Shaping a nanobody against an acyl carrier protein

A phenylalanine stands near the start of a helix in the acyl carrier protein of Phytoplasma, offering a broad aromatic face to any partner. That protein was our target, and the binder was a nanobody of 114 residues. All the structures and outcomes here come from a model's predictions, and none from an experiment.

The target sequence: MIFNKIRDIIIMHKSSIRKEKITLETRLKEDLGLDSFDAVELVIQLENTFKIKINDEAMQQFKTIRDIVDYIQ

The starting nanobody: QVQLVETGGGLVQPGGSLRLSCTASGFIFYVLFLTWYRQAPGKQRELVAVIDNPDGEANYTDSVRGRFTISRDNTKNMVYLQMNSLKPEDTAVYYCNVLASSSWGQGTQVTVSS

Structure prediction before any mutation:
């Protein structure tokens, strides 16, 4: 499950975030408070988990969890 | 494809300072995120610092916040890491990179020992 893996990565990274707060519509910056360091760490973990590459252009488009799911699938 | 070369490492006593440099073989003006990583012996490589473009906003791992400063010079194609108040725990090989790069430079060794 792509969504579940992304959610688990985010929670592992920032354990103060509650699991039920994360949906496909959750905004990375506005809802989860992720800064650029958090975002790059997330990208690194996504690359490792899903065996993909995520460059600057792709990362710029990630506003919600749905955006990440759509990129990976 | 940008190639990156790290320099400026060395042996320093606790509390000392070093400035690392990263020279890029191509333009970094359009690169959104430039990064520094480090890898201590027997540990996985970890992200240390990120600097964005165009605002130059910098963010850091907690253990270096307030001690390290990342900066970039887009006209010289350089990335820097100013490291102050160095601790033995900062001992590692330091690498700079861009997102989605499949290649790493040789890195530059930083050794902090009393």
């Amino acid at each position: 499950m792509i969504f579940n893996k992304i959610r688990d990565i985010i929670i592992m990274h920032k354990s103060s975030i509650r699991k039920e707060k994360i949906t496909l519509e959750t905004r990375l910056k506005e809802d989860l408070g992720l800064d650029s360091f958090d975002a790059v760490e997330l990208v690194i973990q996504l690359e490792n988990t899903f065996k993909i590459k995520i460059n600057d252009e792709a990362m710029q488009q990630f506003k919600t969890i749905r955006d990440i799911v759509d990129y990976i699938q | 494809q940008v190639q990156l070369v790290e320099t400026g490492g060395g042996l320093v006593q606790p509390g000392g300072s070093l400035r690392l440099s990263c020279t890029a073989s191509g333009f970094i003006f359009y690169v959104l995120f430039l990064t520094w990583y480090r890898q201590a012996p027997g540990k996985q490589r970890e992200l240390v610092a990120v600097i964005d473009n165009p605002d130059g906003e910098a963010n850091y791992t907690d253990s270096v916040r307030g001690r390290f400063t990342i900066s970039r010079d887009n006209t010289k194609n350089m990335v820097y890491l100013q490291m102050n108040s160095l601790k033995p725990e900062d001992t590692a090989v330091y690498y700079c990179n861009v997102l989605a790069s499949s290649s790493w430079g040789q890195g530059t060794q930083v050794t902090v020992s009393s």

Numbering runs sequentially along each chain, without an antibody scheme. At the outset, that phenylalanine, the target's Phe37, lay against the nanobody's Leu47, Val50, Asn59 and Thr61. Nearby, the nanobody's CDR1 and CDR3 loops converged on the target's Asp56. A script picked changes to the nanobody, and each design was compared with the best so far, which I will call the baseline.

We began with Leu32Tyr, Phe33Met and Thr35Arg in CDR1, plus Val50Leu in CDR2. Predicted binding was much weaker. In the baseline, the nanobody's Leu32 rested on the target's Asp56 and Gln60, and its Phe33 on the target's Ser36 and Met59. The model could not place the variant reliably. Three side chains had grown, so crowding was one possible cause.

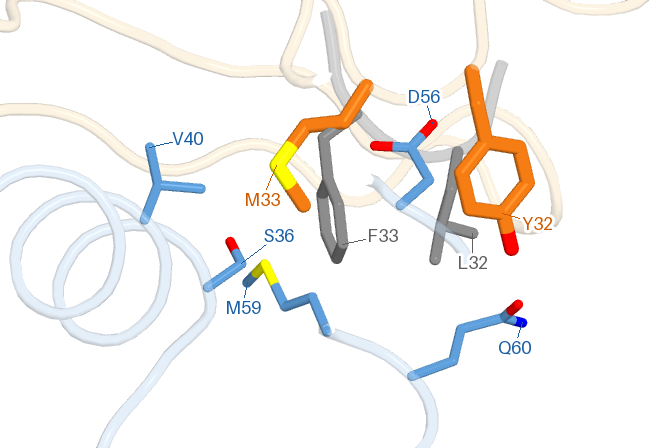
Leu32Tyr and Phe33Met laid onto the baseline pose near the target's Ser36, Asp56, Met59 and Gln60, with old side chains gray, new ones orange and target residues blue. Here and below, any dashes link polar atoms that lie close in one sampled model; the text counts only contacts that most of the models share.

The next design combined Phe33Tyr, Asp52Asn, Leu99Val and Ser101Asn, and computed binding went down. In CDR3, Leu99 had spanned the target's Val40, Asn55 and Asp56, whereas the shorter valine met only Met59. Tyr33 added a contact with the target's Val40, and neither new asparagine found a steady partner. The valine's reduced reach may have outweighed the tyrosine's gain.

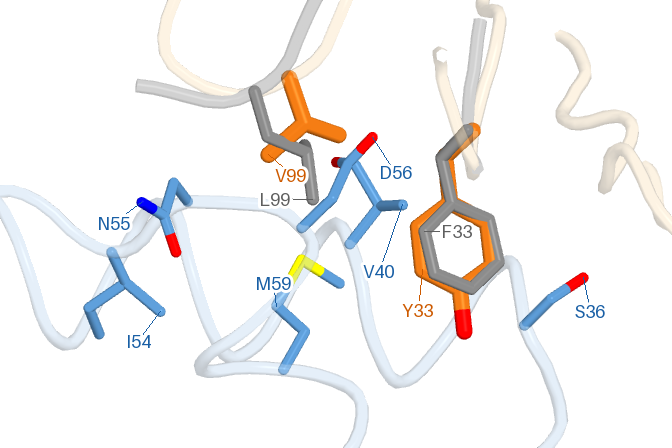
Leu99Val and Phe33Tyr beside the target's Ser36, Val40, Asn55, Asp56 and Met59.

Then came Phe33Trp, Thr35Trp, Val50Leu and Asn59Tyr, a set strongly disfavored by the calculation. The nanobody's Val50 had nestled against the target's Phe37 and Val40, while its Asn59 hydrogen-bonded to the target's Ser36. No dependable complex emerged. All four replacements were bulkier, perhaps too much so for a face already close to the helix.

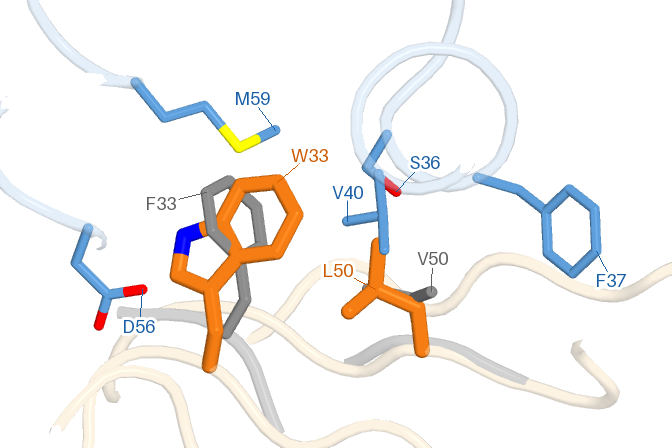
Phe33Trp and Val50Leu laid onto the baseline pose, with the target's Ser36, Phe37, Val40 and Met59.

With Val31Ile and Leu99Ala, the nanobody was less likely to bind, by the model. Its residue 31 only grazed the target's Asp56 in either form. Ala99 touched the target's Val40 and Met59 but gave up Asn55 and Asp56. Elsewhere, the nanobody's Thr35 and Val50 gained contacts while Leu32, Asn59 and Ala100 each lost one, suggesting that the interface had shifted around the smaller side chain.

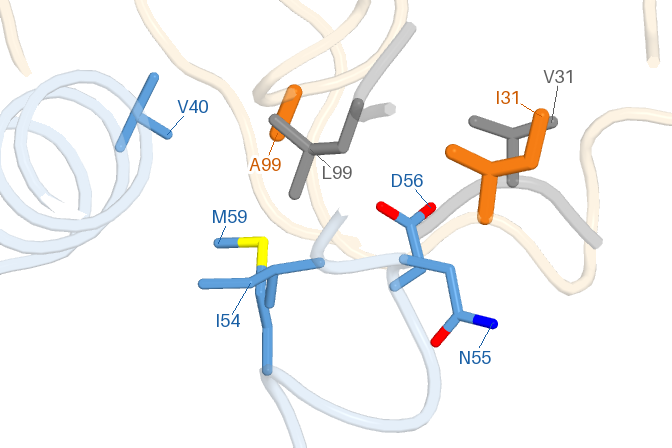
Leu99Ala and Val31Ile near the target's Val40, Asn55, Asp56 and Met59.

Thr35Ile was paired with Leu99Gly, and computed binding fell steeply. The nanobody's Thr35 had merely brushed the target's Val40, so a hydrophobic isoleucine there was chemically reasonable. Glycine, however, removed the whole leucine side chain and could have loosened CDR3. The model settled on no trustworthy arrangement, leaving the cause uncertain.

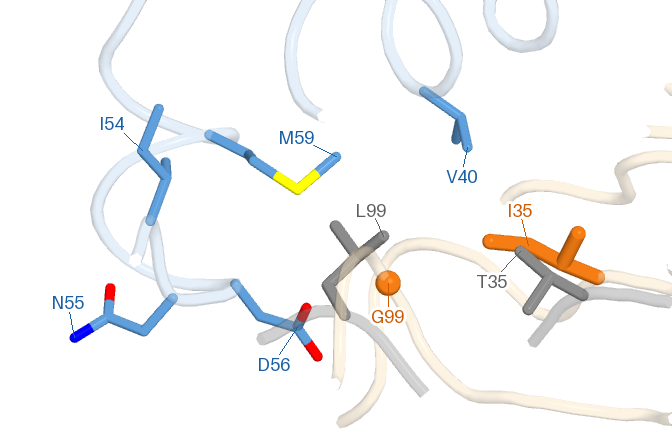
Leu99Gly and Thr35Ile with the target's Val40, Asn55, Asp56 and Met59.

Another design carried Leu32Val, Phe33Tyr, Leu99Tyr and Ala100Phe. The calculation disfavored it by a wide margin. Where Ala100 had touched the target's Asn55, phenylalanine spread over Val40, Val43, Glu47, Ile54 and Met59. The nanobody's Val32 kept the leucine's contacts and Tyr33 traded the target's Ser36 for Val40, but Tyr99 had no lasting partner. The new ring seemed to displace its neighbor, a reminder that a well-packed residue can sit in a poorly scoring design.

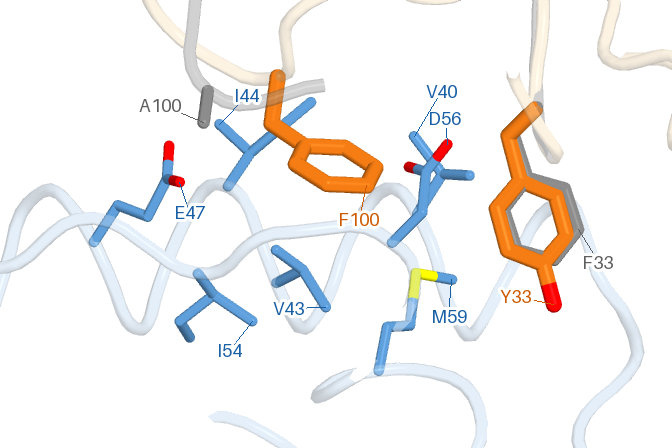
Ala100Phe and Phe33Tyr, with the old binder laid onto the new pose, among the target's Val40, Val43, Glu47, Ile54 and Met59.

Ala58Ile and Ala100Gly followed, and predicted binding was far weaker. The nanobody's residue 58, in CDR2, stayed clear of the target before and after. Gly100 exchanged the alanine's packing on the target's Asn55 for glancing contacts from Glu47 to Asn55. Losing a methyl group may have unsettled the loop, though an indirect effect of the isoleucine remained possible.

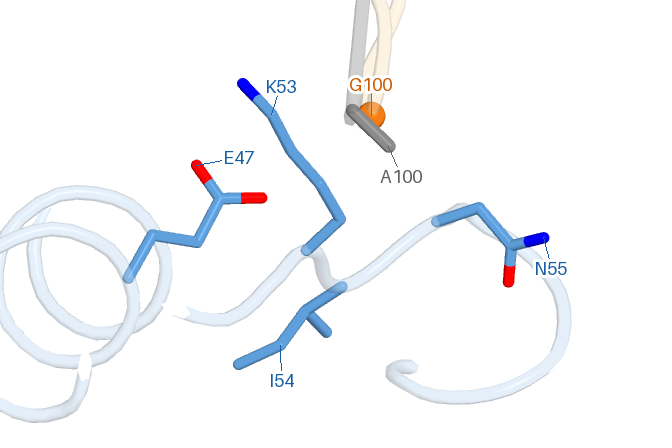
Ala100Gly beside the target's Glu47, Lys53, Ile54 and Asn55.

The combination of Leu32Phe, Phe33Trp, Asn59Arg and Leu99Glu was much less likely to bind, by the model. There was no credible pose to inspect. The changes enlarged two CDR1 residues, replaced the hydrogen-bonding partner of the target's Ser36, and put an acid where leucine had lain against the target's acidic Asp56. Either crowding or charge repulsion could have contributed.

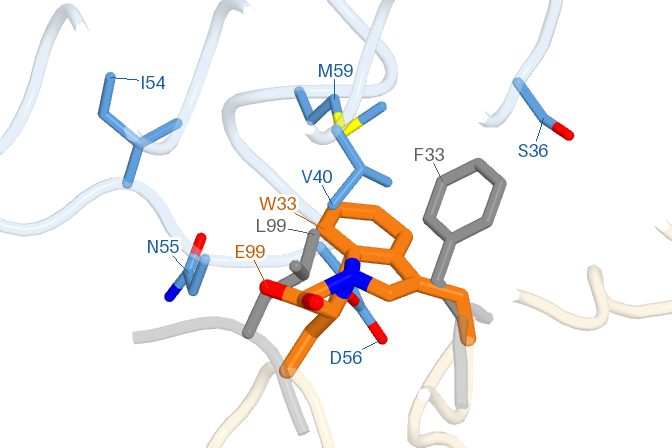
Phe33Trp and Leu99Glu laid onto the baseline pose near the target's Ser36, Val40, Asp56 and Met59.

For Leu32Ile with Ser101Asn, computed binding went up. Ile32 preserved the leucine's backbone hydrogen bond to the target's Asp56 and its packing on Asp56 and Gln60, while Asn101 dropped a faint contact with the target's Lys53. The gains appeared next door: the backbone of the nanobody's Phe33 now also bonded to the target's Asp56, and its Ser102 bonded to the target's Lys53. The changes may have helped by positioning their neighbors. Both were carried forward in the new baseline.

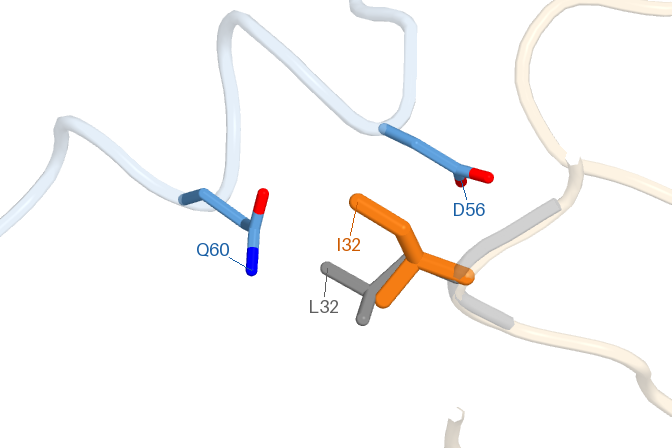
Leu32Ile next to the target's Asp56 and Gln60.

On that background, Val31Lys and Ile32Gly made predicted binding weaker. Although lysine could in principle pair with the target's Asp56, it made no steady contact. Gly32 lost both the packing and the backbone hydrogen bond. Glycine has the backbone atoms for that bond, so a side chain at this position probably helped hold them in place.

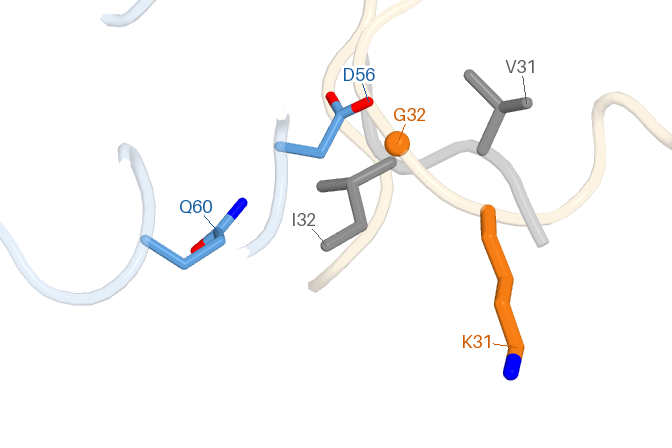
Ile32Gly and Val31Lys by the target's Asp56 and Gln60.

We next saw Asn59Thr with Ser102Lys, which the calculation heavily disfavored. Thr59 still packed on the target's Asp35 and Phe37, but its hydrogen bond went to the Phe37 backbone instead of Ser36. Lys102 formed a salt bridge with the target's Glu47 and lay against Lys53, where serine had made a hydrogen bond. Meanwhile, the nanobody's Leu99 moved from the target's Val40 to Val43, and both it and Ala100 left the target's Asn55. The salt bridge apparently could not make up for those rearrangements.

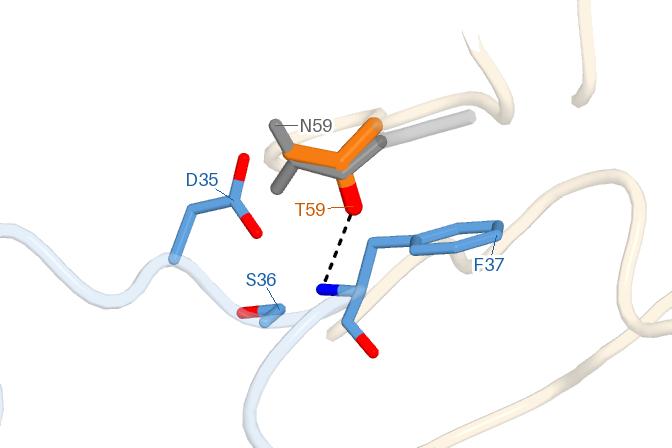
Asn59Thr with the target's Asp35, Ser36 and Phe37.

Ile32Leu together with Phe33Tyr left computed binding about where it was. Leu32 reproduced the isoleucine's contacts, and Tyr33 stayed on the target's Met59 but lacked the backbone bond to Asp56. These similar side chains seemed tolerable as a pair, and that bond was evidently dispensable here. The baseline kept Ile32 and Phe33.

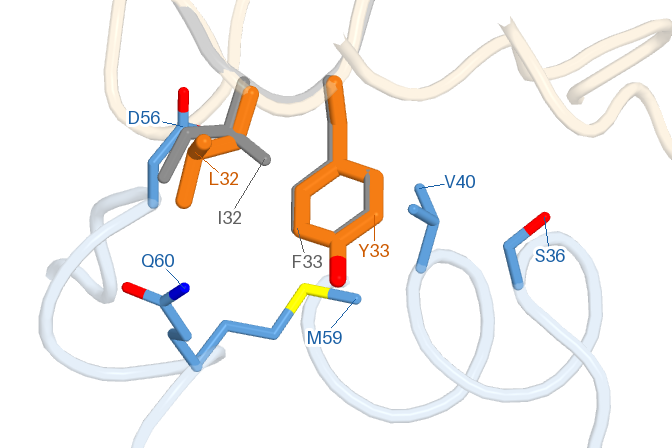
Phe33Tyr and Ile32Leu near the target's Asp56, Met59 and Gln60.

A further design brought Ile32His, Phe33Val, Thr35Gln and Ser102Thr. Its predicted binding was stronger. His32 and Val33 both kept their backbone bonds to the target's Asp56, and they packed on its Gln60 and Met59 respectively, so the ring at position 33 was not needed for that contact. The longer Gln35 settled on the target's Val40, which threonine had only skimmed. The nanobody's Leu99 shifted from the target's Val40 to Val43, its Val50 picked up the target's Ser36, and Thr102 gave up the bond to the target's Lys53. Better sharing of the helix surface was a plausible explanation, though no single change could take the credit. All four entered the baseline.

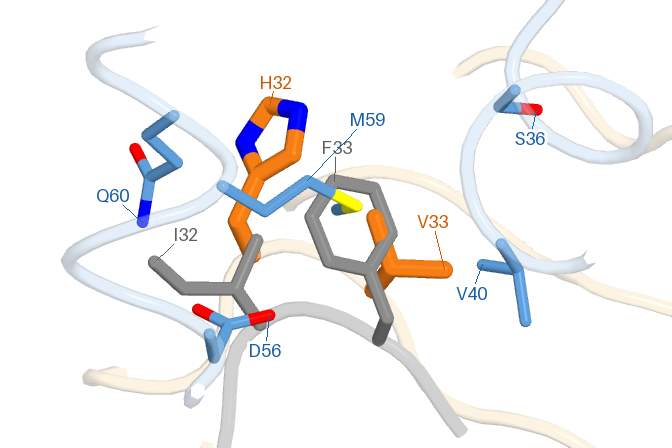
Phe33Val and Ile32His with the target's Val40, Asp56, Met59 and Gln60.

Val31Glu and Asp52Ser came next, and computed binding dropped sharply. Glu31 only brushed the target's Asp56, and Ser52 its Ser36. Yet the nanobody's His32 lost its backbone bond and its packing on the target's Gln60, while Val33 came off the target's Met59. A negative charge near the target's Asp56 may have pushed CDR1 away.

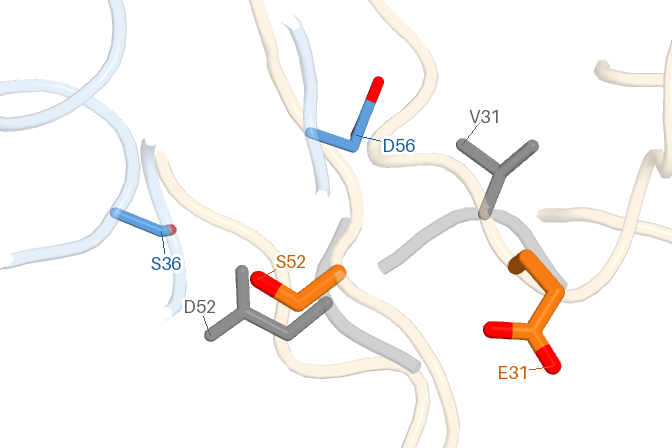
Val31Glu and Asp52Ser near the target's Ser36 and Asp56.

With His32Leu, Gln35Thr, Pro54Leu and Ala100Gly, the model judged binding far less likely. Leu32 retained the backbone bond but packed on the target's Asp56 instead of Gln60. Thr35 drew back from the target's Val40, and Gly100 left its Asn55. In CDR2, Leu54 offered only a light touch on the target's Gln60, apparently little return for those losses.

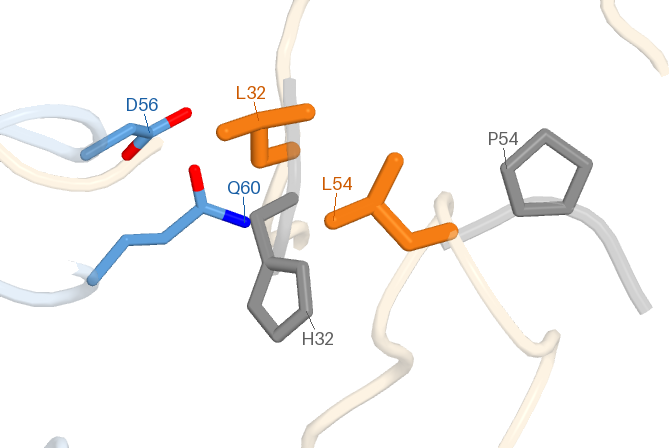
His32Leu and Pro54Leu beside the target's Asp56 and Gln60.

Tyr30Arg, Val50Ala, Asn59Thr and Leu99Asn together gave much weaker predicted binding. The nanobody's Tyr30 had been peripheral, but the other changes altered two residues on the target's Phe37 and put a polar amide where leucine had met the target's Val43 and Met59. The model found no convincing placement, so lost hydrophobic packing was only a likely reason.

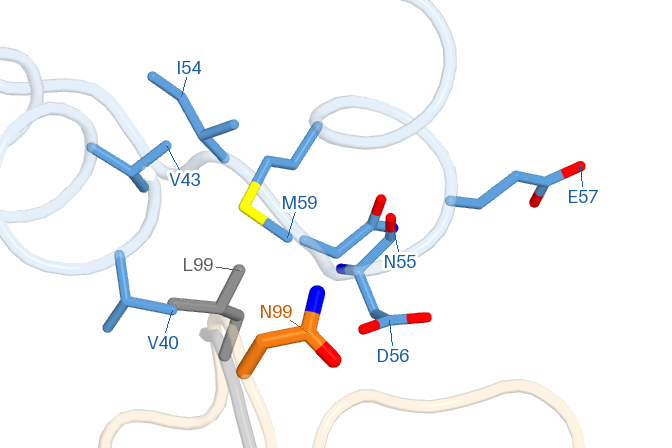
Leu99Asn laid onto the baseline pose, with the target's Val43, Asn55, Asp56 and Met59.

The calculation also assessed Val31Asp with Ala100Leu, and strongly disfavored the pair. Leu100 reached the target's Lys53 and Ile54 as well as Asn55, but neighboring Leu99 lost the target's Val43. Asp31 hardly met the target. The nanobody's His32 still hydrogen-bonded to the target's Asp56, though no longer through its backbone, and it left the target's Gln60. This echoed the disturbance seen with glutamate at position 31, although the bulkier Leu100 could have shared the blame.

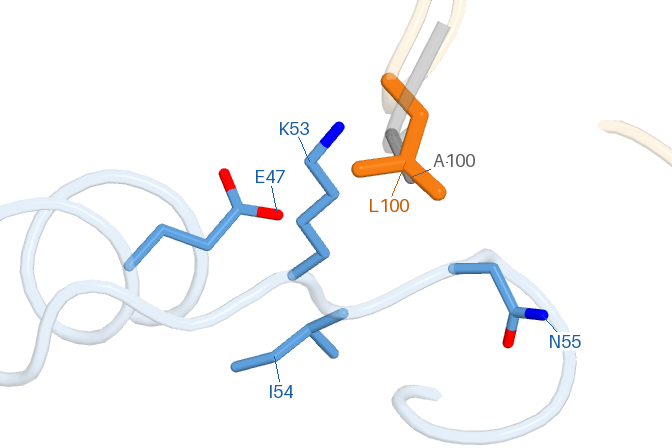
Ala100Leu among the target's Glu47, Lys53, Ile54 and Asn55.

His32Leu, Gln35Thr, Leu99Val and Ala100Gly sent computed binding a long way down. Val99 and Gly100 made backbone hydrogen bonds with the target's Asp56 and Lys53 respectively, and Thr35 stayed on its Val40. However, Leu32 lost its backbone bond and the target's Gln60, while Val99 fell short of the target's Val43. The new CDR3 bonds seemed a poor exchange for that grip.

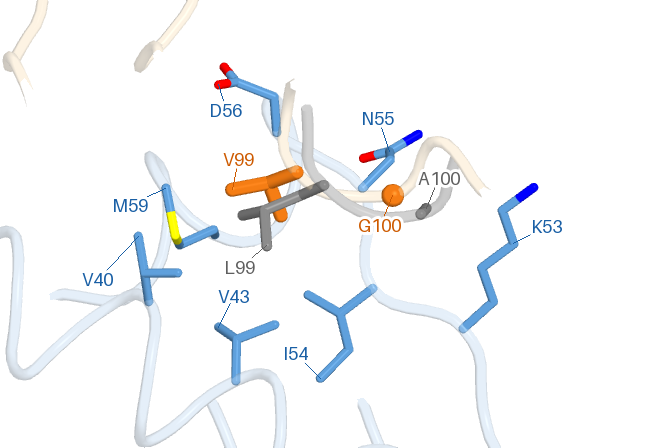
Leu99Val and Ala100Gly with the target's Val43, Lys53, Asn55, Asp56 and Met59.

The best design overall was therefore the one carrying Leu32His, Phe33Val, Thr35Gln, Ser101Asn and Ser102Thr relative to the start. Its predicted binding was far stronger than the original's, and the model was confident in its interface.

The final nanobody: QVQLVETGGGLVQPGGSLRLSCTASGFIFYVHVLQWYRQAPGKQRELVAVIDNPDGEANYTDSVRGRFTISRDNTKNMVYLQMNSLKPEDTAVYYCNVLANTSWGQGTQVTVSS

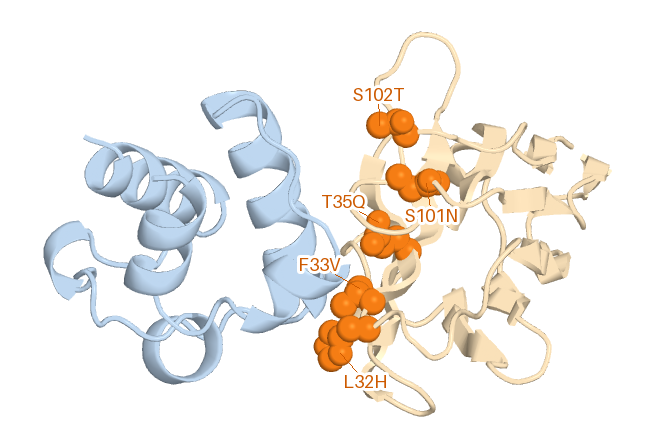
The whole final complex, with the target pale blue, the nanobody pale orange and the side chains that differ from the start as orange spheres.

So what did this target want? Because changes always came in groups, the lessons are inferences. The predictions favored a close-fitting cradle for the target's Phe37, made of the nanobody's Leu47, Val50, Asn59 and Thr61, with the asparagine bonding to the target's Ser36. The framework's Tyr37 covered the target's Ile44. In CDR1, they favored backbone hydrogen bonds to the target's Asp56, with histidine or a branched hydrophobic residue at 32 against its Gln60. Valine at 33 sufficed for the target's Met59, accompanied by glutamine at 35 reaching its Val40. In CDR3, they favored leucine at 99 against the target's Val43, Asn55, Asp56 and Met59, followed by a small alanine on its Asn55.

Every design that replaced the nanobody's Val50, Asn59, Leu99 or Ala100 was disfavored by the calculation. The predictions also argued against acids at 31, glycine at 32, tryptophan at 33, and arginine, tryptophan or isoleucine at 35. Above all, they favored keeping the grip around the target's Phe37 and Asp56 over adding new contacts at its expense.